A tyrosine on a helix marks this site on a PqqD family protein from Hoeflea, with leucines, two acidic residues and a strand close by. The starting nanobody meets this surface mainly through CDR2.

Target sequence: MTLDPQSRFKLSDKATFRSVGDNGVILNTATGQIYSCNSTAEAFLRHMDGHRDLGETADAVCGEFDIEREVLLSDLEELLTYLQSEGVLDHIDAEH

Starting nanobody: EVQLVESGGGLVQAGGSLRLSCVASGITFSNNLMAWYRQPPGNERDWVATIVKLATTYADSVKGRFTVSRDNAKNTLYLQMNSLEPEDTATYYCWDKKYDIWGQGTLVTVSS

All structures here are modelled, and all effects on binding are computed from them rather than measured. Numbering runs sequentially along each chain, not by an antibody scheme. Each step mutates the running best, and the residues touched are always the target's.

Step 1 makes Val52Leu and Ala55Gly in CDR2. Val52 rests against Glu78, Leu79 and Tyr82 on the target's helix, and Ala55 against Cys37 on its strand. Status of the pair: predicted affinity greatly diminished versus the starting design, which stays. No reliable pose emerges, so contacts cannot explain the loss.

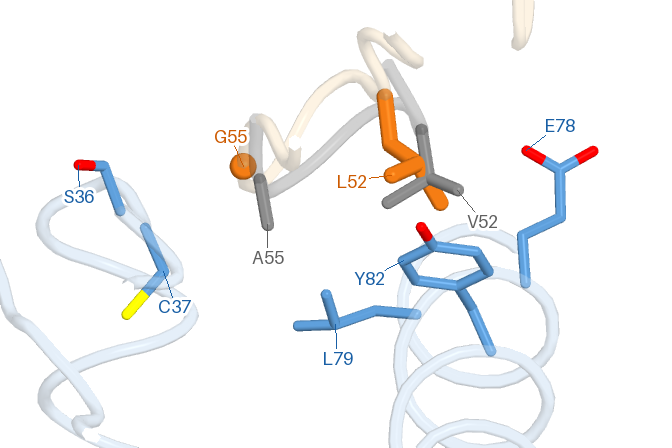
Val52Leu and Ala55Gly, with old side chains gray, new ones orange, and target residues, including Cys37, Glu78 and Tyr82, blue. The close-ups each come from a single predicted structure, whose polar contacts are dashed; the description keeps to bonds found in a majority of the models.

Step 2 combines Val52Ile, at the same helix contact, with Lys97Asn in CDR3, where the lysine has no lasting partner. When it comes to this pair, predicted binding gets far worse. The variant has no dependable placement, and neither mutation can be blamed separately.

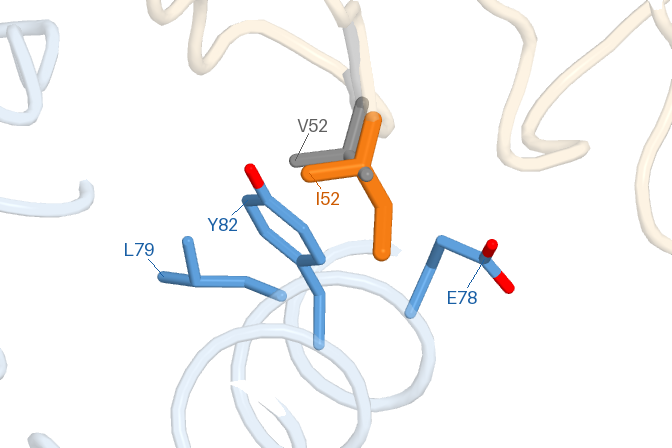
Val52Ile laid onto the earlier pose, beside target Glu78, Leu79 and Tyr82.

Step 3 makes Asn31Ser in CDR1 and Thr57Ser in CDR2. Asn31 grazes Asp75 and Glu78, while Thr57 lies against Tyr35 and Tyr82. The variant is predicted to bind more strongly and becomes the running best. Ser31 grazes only Glu78; Ser57 keeps Tyr35 and hydrogen-bonds to Tyr82. Shedding a methyl group may let its hydroxyl aim better, though either mutation could contribute.

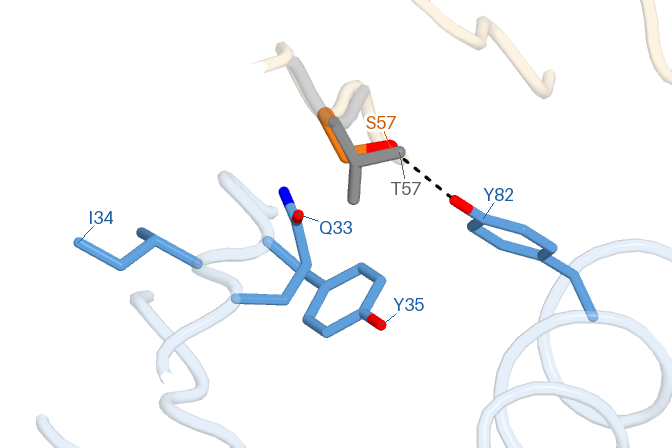
Thr57Ser with target Gln33, Ile34, Tyr35 and Tyr82.

Step 4 tries Ser31Asn, Val52Asn and Ala55Leu. Ser31 brushes Glu78, Val52 meets Glu78 and Tyr82, and Ala55 meets Cys37. Summed up briefly, the prediction is far worse. Asn31 still brushes Glu78, Asn52 only skims the helix, and Leu55 spreads across Tyr35, Cys37, Leu79 and Tyr82. The binder's Ser57 and Tyr58 lose their hydrogen bonds to Tyr82 and Gln33, although others form. Polarity at 52 and bulk at 55 may unsettle the fit.

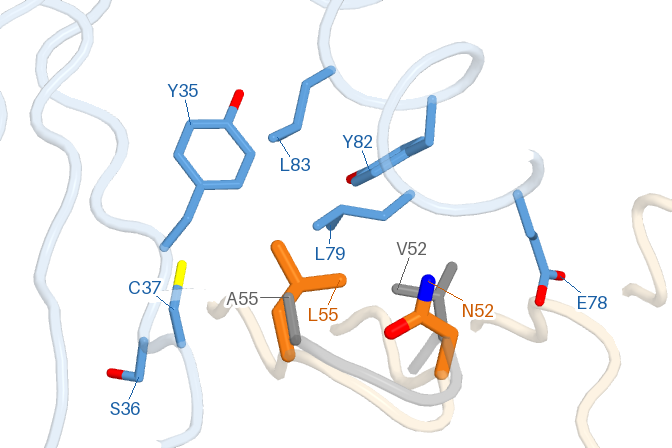
Ala55Leu and Val52Asn among target Tyr35, Cys37, Glu78, Leu79 and Tyr82.

Step 5 pairs Ser31Thr, beside Glu78, with Leu54Glu in CDR2. Leu54 shares a backbone hydrogen bond with Asn38 and nestles among Asn38, Thr40, Asp75, Leu76 and Leu79. Status of the pair: computed affinity sharply diminished. No trustworthy pose results, but a carboxylate would plausibly be unwelcome among leucines and next to Asp75.

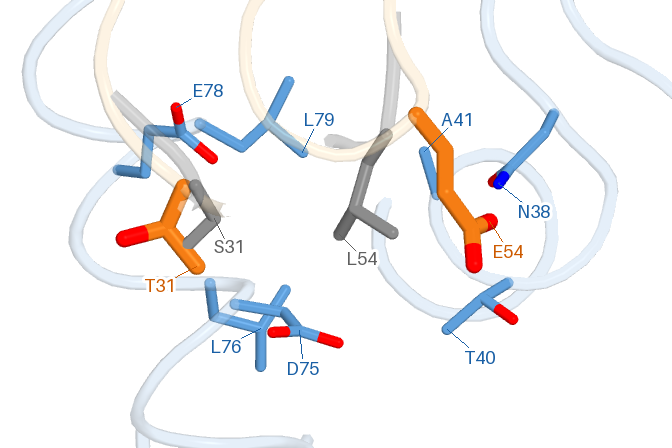
Leu54Glu and Ser31Thr laid onto the earlier pose, near target Asn38, Asp75, Glu78 and Leu79.

Step 6 brings Asn32Gly and Met34Leu in CDR1, plus Thr56Ser in CDR2. Asn32 just reaches Glu78, Met34 has no regular contact, and Thr56 bonds backbone to backbone with Ser36. With these three, modelled binding gets better, and all are carried forward. Gly32 makes a backbone hydrogen bond to Glu78, while the other two behave as before. Glycine's flexibility may help the loop settle, but its share is not isolated.

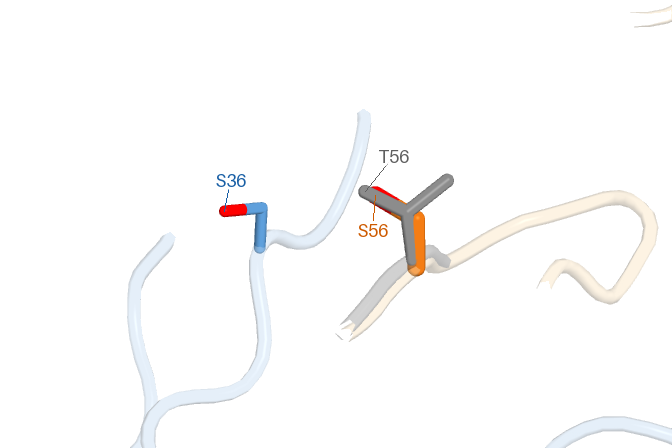
Thr56Ser beside target Ser36.

Step 7 makes Ala55Leu, where alanine touches Cys37, and Ser56Thr, where serine pairs with Ser36. The variant is expected to bind less strongly. Thr56 keeps the backbone bond, and Leu55 trades Cys37 for Tyr35, Leu79, Tyr82 and Leu83. More contact need not mean a better fit: leucine may crowd the space between strand and helix.

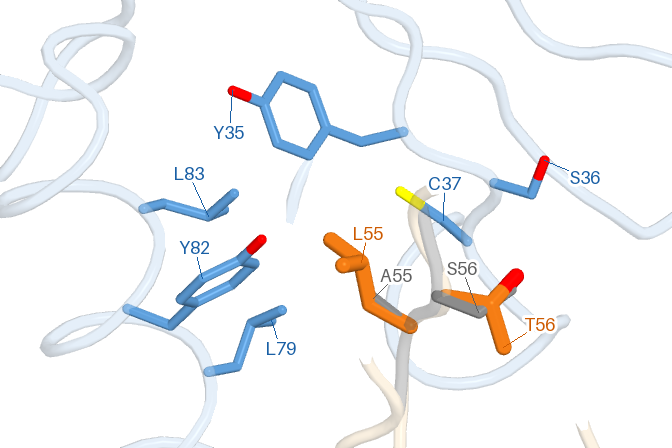
Ala55Leu and Ser56Thr with target Tyr35, Ser36, Cys37, Leu79, Tyr82 and Leu83.

Step 8 changes CDR1 through Gly32Tyr and Leu33Met. Gly32 has its backbone bond to Glu78, and Leu33 leans on Tyr82. In a word, the prediction is worse. Both interactions survive, so the contacts leave the decline unexplained.

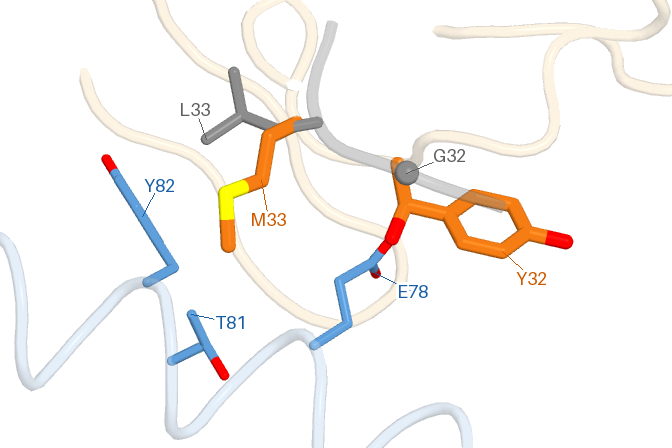
Leu33Met and Gly32Tyr near target Glu78, Thr81 and Tyr82.

Step 9 introduces Val52Lys and Leu54Tyr, replacing the valine against Glu78 and Tyr82 and the leucine between Asn38 and Leu79. Status of the pair: predicted affinity far below the running best. There is no convincing pose. A charge and a large ring may both fit poorly where compact hydrocarbon side chains sat.

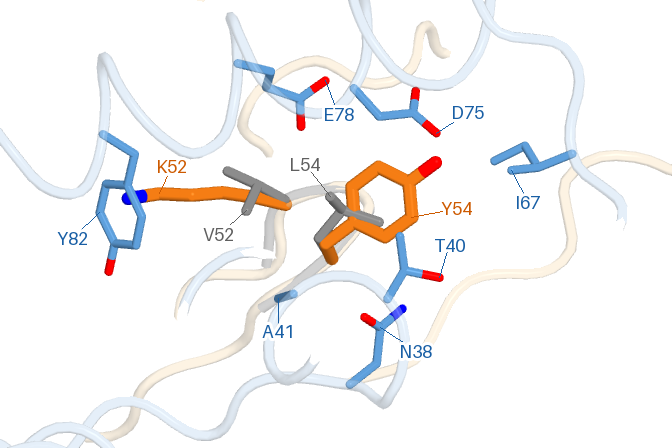
Leu54Tyr and Val52Lys laid onto the earlier pose, near target Asn38, Asp75, Glu78 and Tyr82.

Step 10 makes Gly32Ile, Ser56Gly and, in CDR2, Tyr58His. The old residues form backbone hydrogen bonds with Glu78, Ser36 and Gln33, respectively. As for this trio, computed binding gets much worse. The complex cannot be placed reliably; exchanging glycines in and out could disturb the backbone shapes those bonds need.

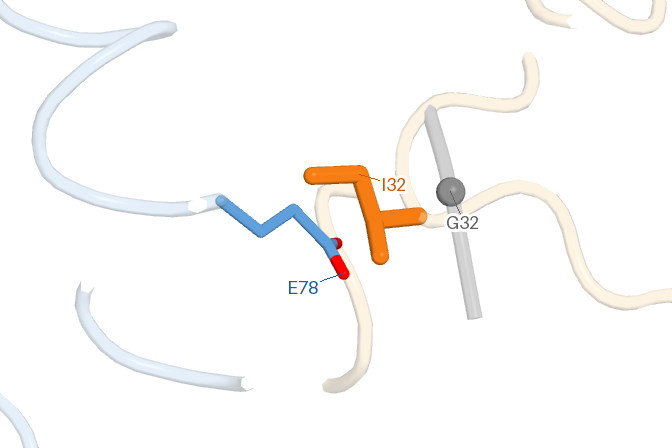
Gly32Ile laid onto the earlier pose, beside target Glu78.

Step 11 joins Val52Ile and Tyr58His. Val52 contacts Glu78 and Tyr82, and Tyr58 has its backbone bond to Gln33. The variant is predicted to bind more strongly and takes over as the running best. Ile52 adds Leu79 and His58 keeps the bond, while the binder's Leu54 lets go of Leu76. Isoleucine's extra carbon may fill space against the helix. Both mutations appeared earlier in losing combinations, which shows how little a group's result says about each member.

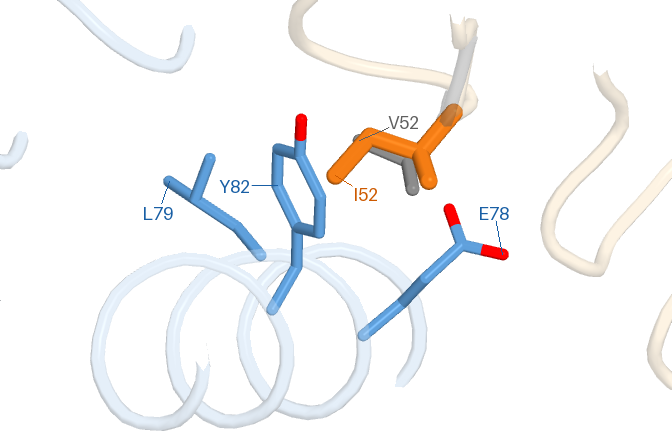
Val52Ile against target Glu78, Leu79 and Tyr82.

Step 12 makes Ile52Leu, Lys53Glu and Leu54Gly in CDR2. Ile52 and Leu54 both touch Leu79, while Lys53 forms a salt bridge with Asp75 and a backbone bond to Glu78. In short, the computed result is far worse. No credible pose remains. Glutamate probably repels Asp75, and glycine would leave the leucine's pocket empty.

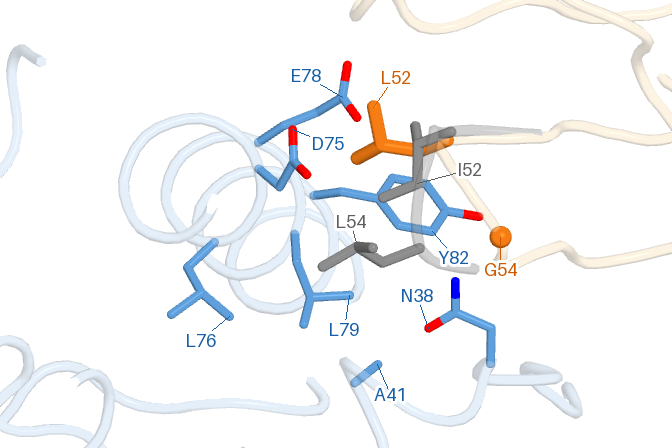
Leu54Gly and Ile52Leu laid onto the earlier pose, near target Asn38, Asp75, Leu79 and Tyr82.

Step 13 tries Ser31Tyr, Ile52Leu and Ser56His. Ser31 skims Glu78, Ile52 covers Glu78, Leu79 and Tyr82, and Ser56 pairs with Ser36. Status of the trio: modelled affinity diminished. His56 keeps its bond and adds packing against Ser36, but Tyr31 finds no steady partner and Leu52 misses Leu79. The binder's Gly32 and Lys53 lose their bonds to Glu78, with Lys53 gaining one to Asn38. Leucine's different branching may suit the helix less well.

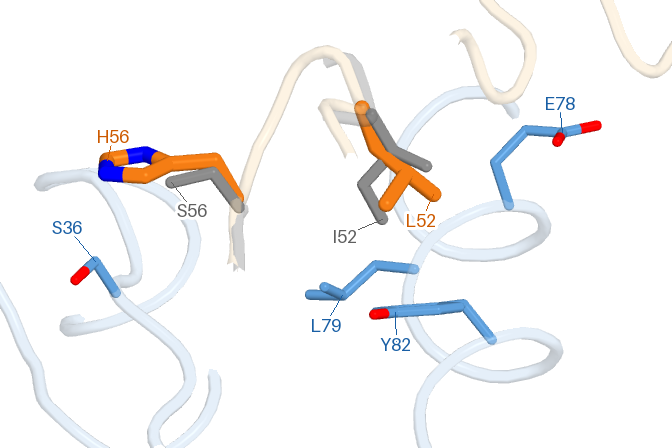
Ile52Leu and Ser56His with target Ser36, Glu78, Leu79 and Tyr82.

Step 14 combines Ser31Leu, Thr50Val and Leu54Arg. Ser31 grazes Glu78, Thr50 in CDR2 presses on Tyr82, and Leu54 fills its pocket by Asn38. When it comes to these mutations, predicted binding gets far worse. The nanobody adopts another pose, with Leu31 and Arg54 lacking stable contacts and Val50 brushing Val20 and Ile34. The pocket may be unable to house a long, charged arginine.

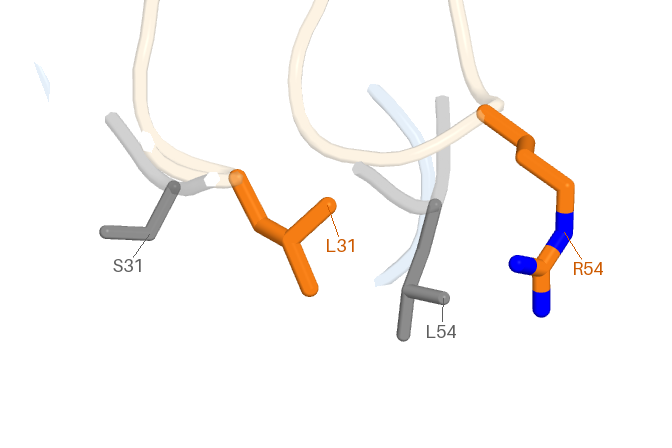
Leu54Arg and Ser31Leu, with the old binder laid onto the new pose and no target residue near enough to draw.

Step 15 makes Ser31Leu, Leu33Ile and Lys53Ala. Ser31 lies near Glu78, Leu33 touches Tyr82, and Lys53 pairs its charge with Asp75. The variant is expected to bind much less strongly. Its placement is uncertain, and removal of the salt bridge is one plausible cause.

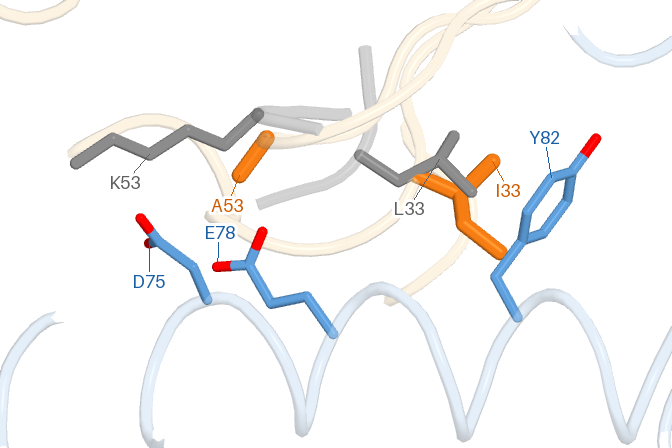
Lys53Ala and Leu33Ile with target Asp75, Glu78 and Tyr82.

Step 16 applies Gly32Asn, Ile52Val and Ala55Leu, at residues touching Glu78, the helix around Leu79, and Cys37, respectively. Put briefly, the prediction is much worse. Asn32 keeps the backbone bond, Val52 loses Leu79, and Leu55 again leaves Cys37 for Tyr35 and the helix. Crowding at 55 may compound thinner packing at 52.

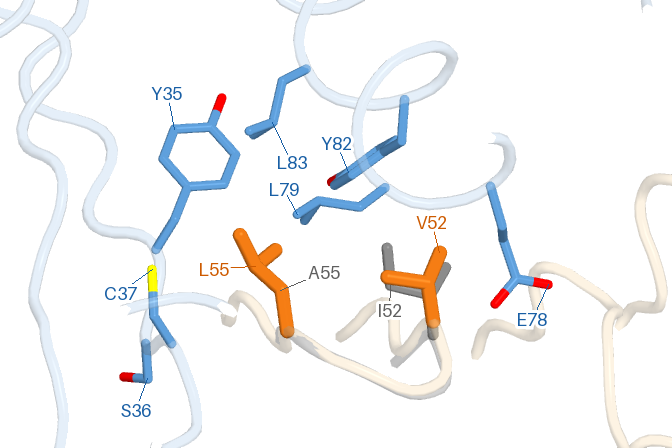
Ala55Leu and Ile52Val among target Tyr35, Cys37, Leu79 and Tyr82.

Step 17 couples Gly32Asn with Leu54Val. Gly32 bonds to Glu78, and Leu54 contacts Asn38, Thr40, Asp75 and Leu79. Status of the pair: computed affinity greatly diminished. Asn32 now only grazes Glu78, while Val54 keeps the backbone bond to Asn38 and swaps Thr40 for Ala41. The shorter valine may underfill the pocket, though the lost CDR1 bond could also matter.

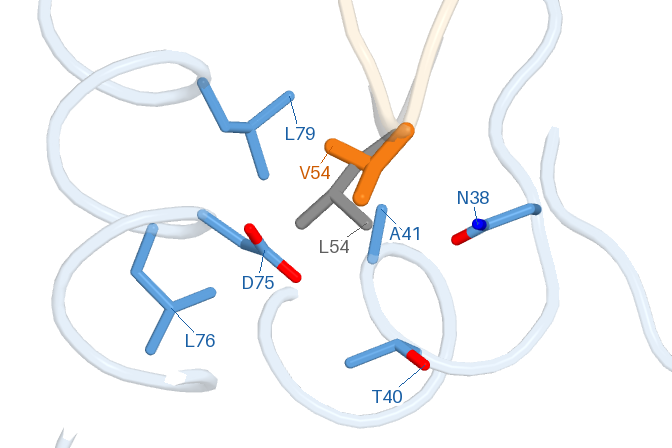
Leu54Val among target Asn38, Thr40, Ala41, Asp75 and Leu79.

Step 18 makes Gly32Phe and Ser57Met. Gly32 bonds to Glu78; Ser57 touches Tyr35 and hydrogen-bonds to Tyr82. For this pair, modelled binding gets worse. Phe32 retains the backbone bond, Met57 lies against Gln33, Tyr35 and Tyr82, and the binder's Leu54 regains Leu76. The added packing apparently fails to make up for losing serine's hydroxyl or glycine's flexibility.

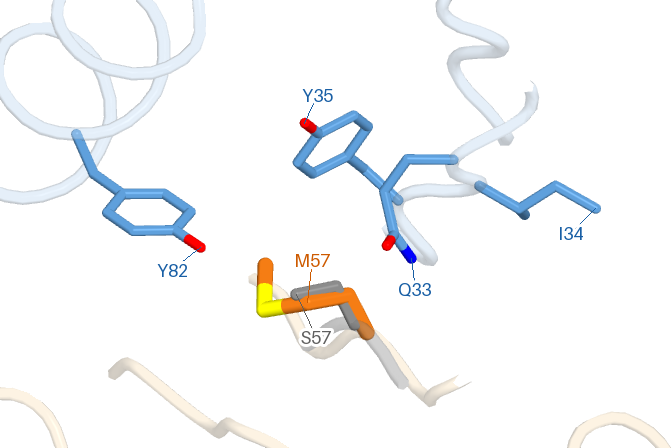
Ser57Met with target Gln33, Ile34, Tyr35 and Tyr82.

The best design overall comes from step 11 and carries Asn31Ser, Asn32Gly, Met34Leu, Val52Ile, Thr56Ser, Thr57Ser and Tyr58His. It is predicted to bind far better than the start, through a confidently modelled interface.

Final nanobody: EVQLVESGGGLVQAGGSLRLSCVASGITFSSGLLAWYRQPPGNERDWVATIIKLASSHADSVKGRFTVSRDNAKNTLYLQMNSLEPEDTATYYCWDKKYDIWGQGTLVTVSS

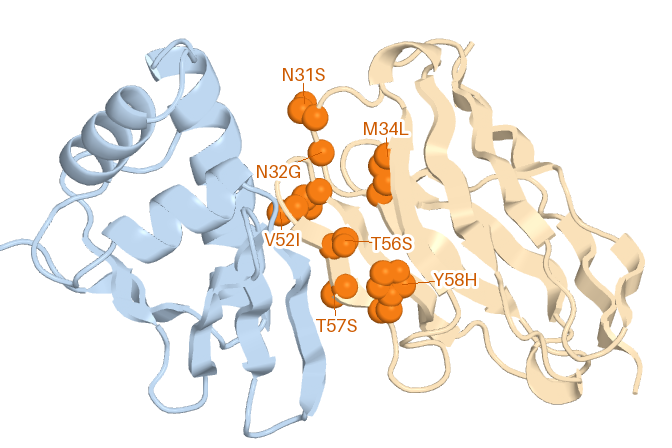
The whole final complex, with the target pale blue, the binder pale orange, and side chains differing from the start as orange spheres.

The predictions favor a binder whose CDR2 spans the target's strand and helix. Binder positions 54, 56 and 58 make backbone hydrogen bonds to Asn38, Ser36 and Gln33, while Leu33, Thr50, Ile52 and Ser57 surround the target's Tyr82. The favored side chains are isoleucine at 52 to reach Leu79, a positive lysine at 53 opposite Asp75, leucine in the pocket at 54, a small alanine at 55 by Cys37, and serine at 57 to bond with Tyr82, with glycine at 32 beside Glu78.

Because the mutations came in groups, these preferences are inferences. They argue against polar or charged residues at 52, losing the positive charge at 53, replacing leucine at 54, and adding bulk at 32, 55 or 57.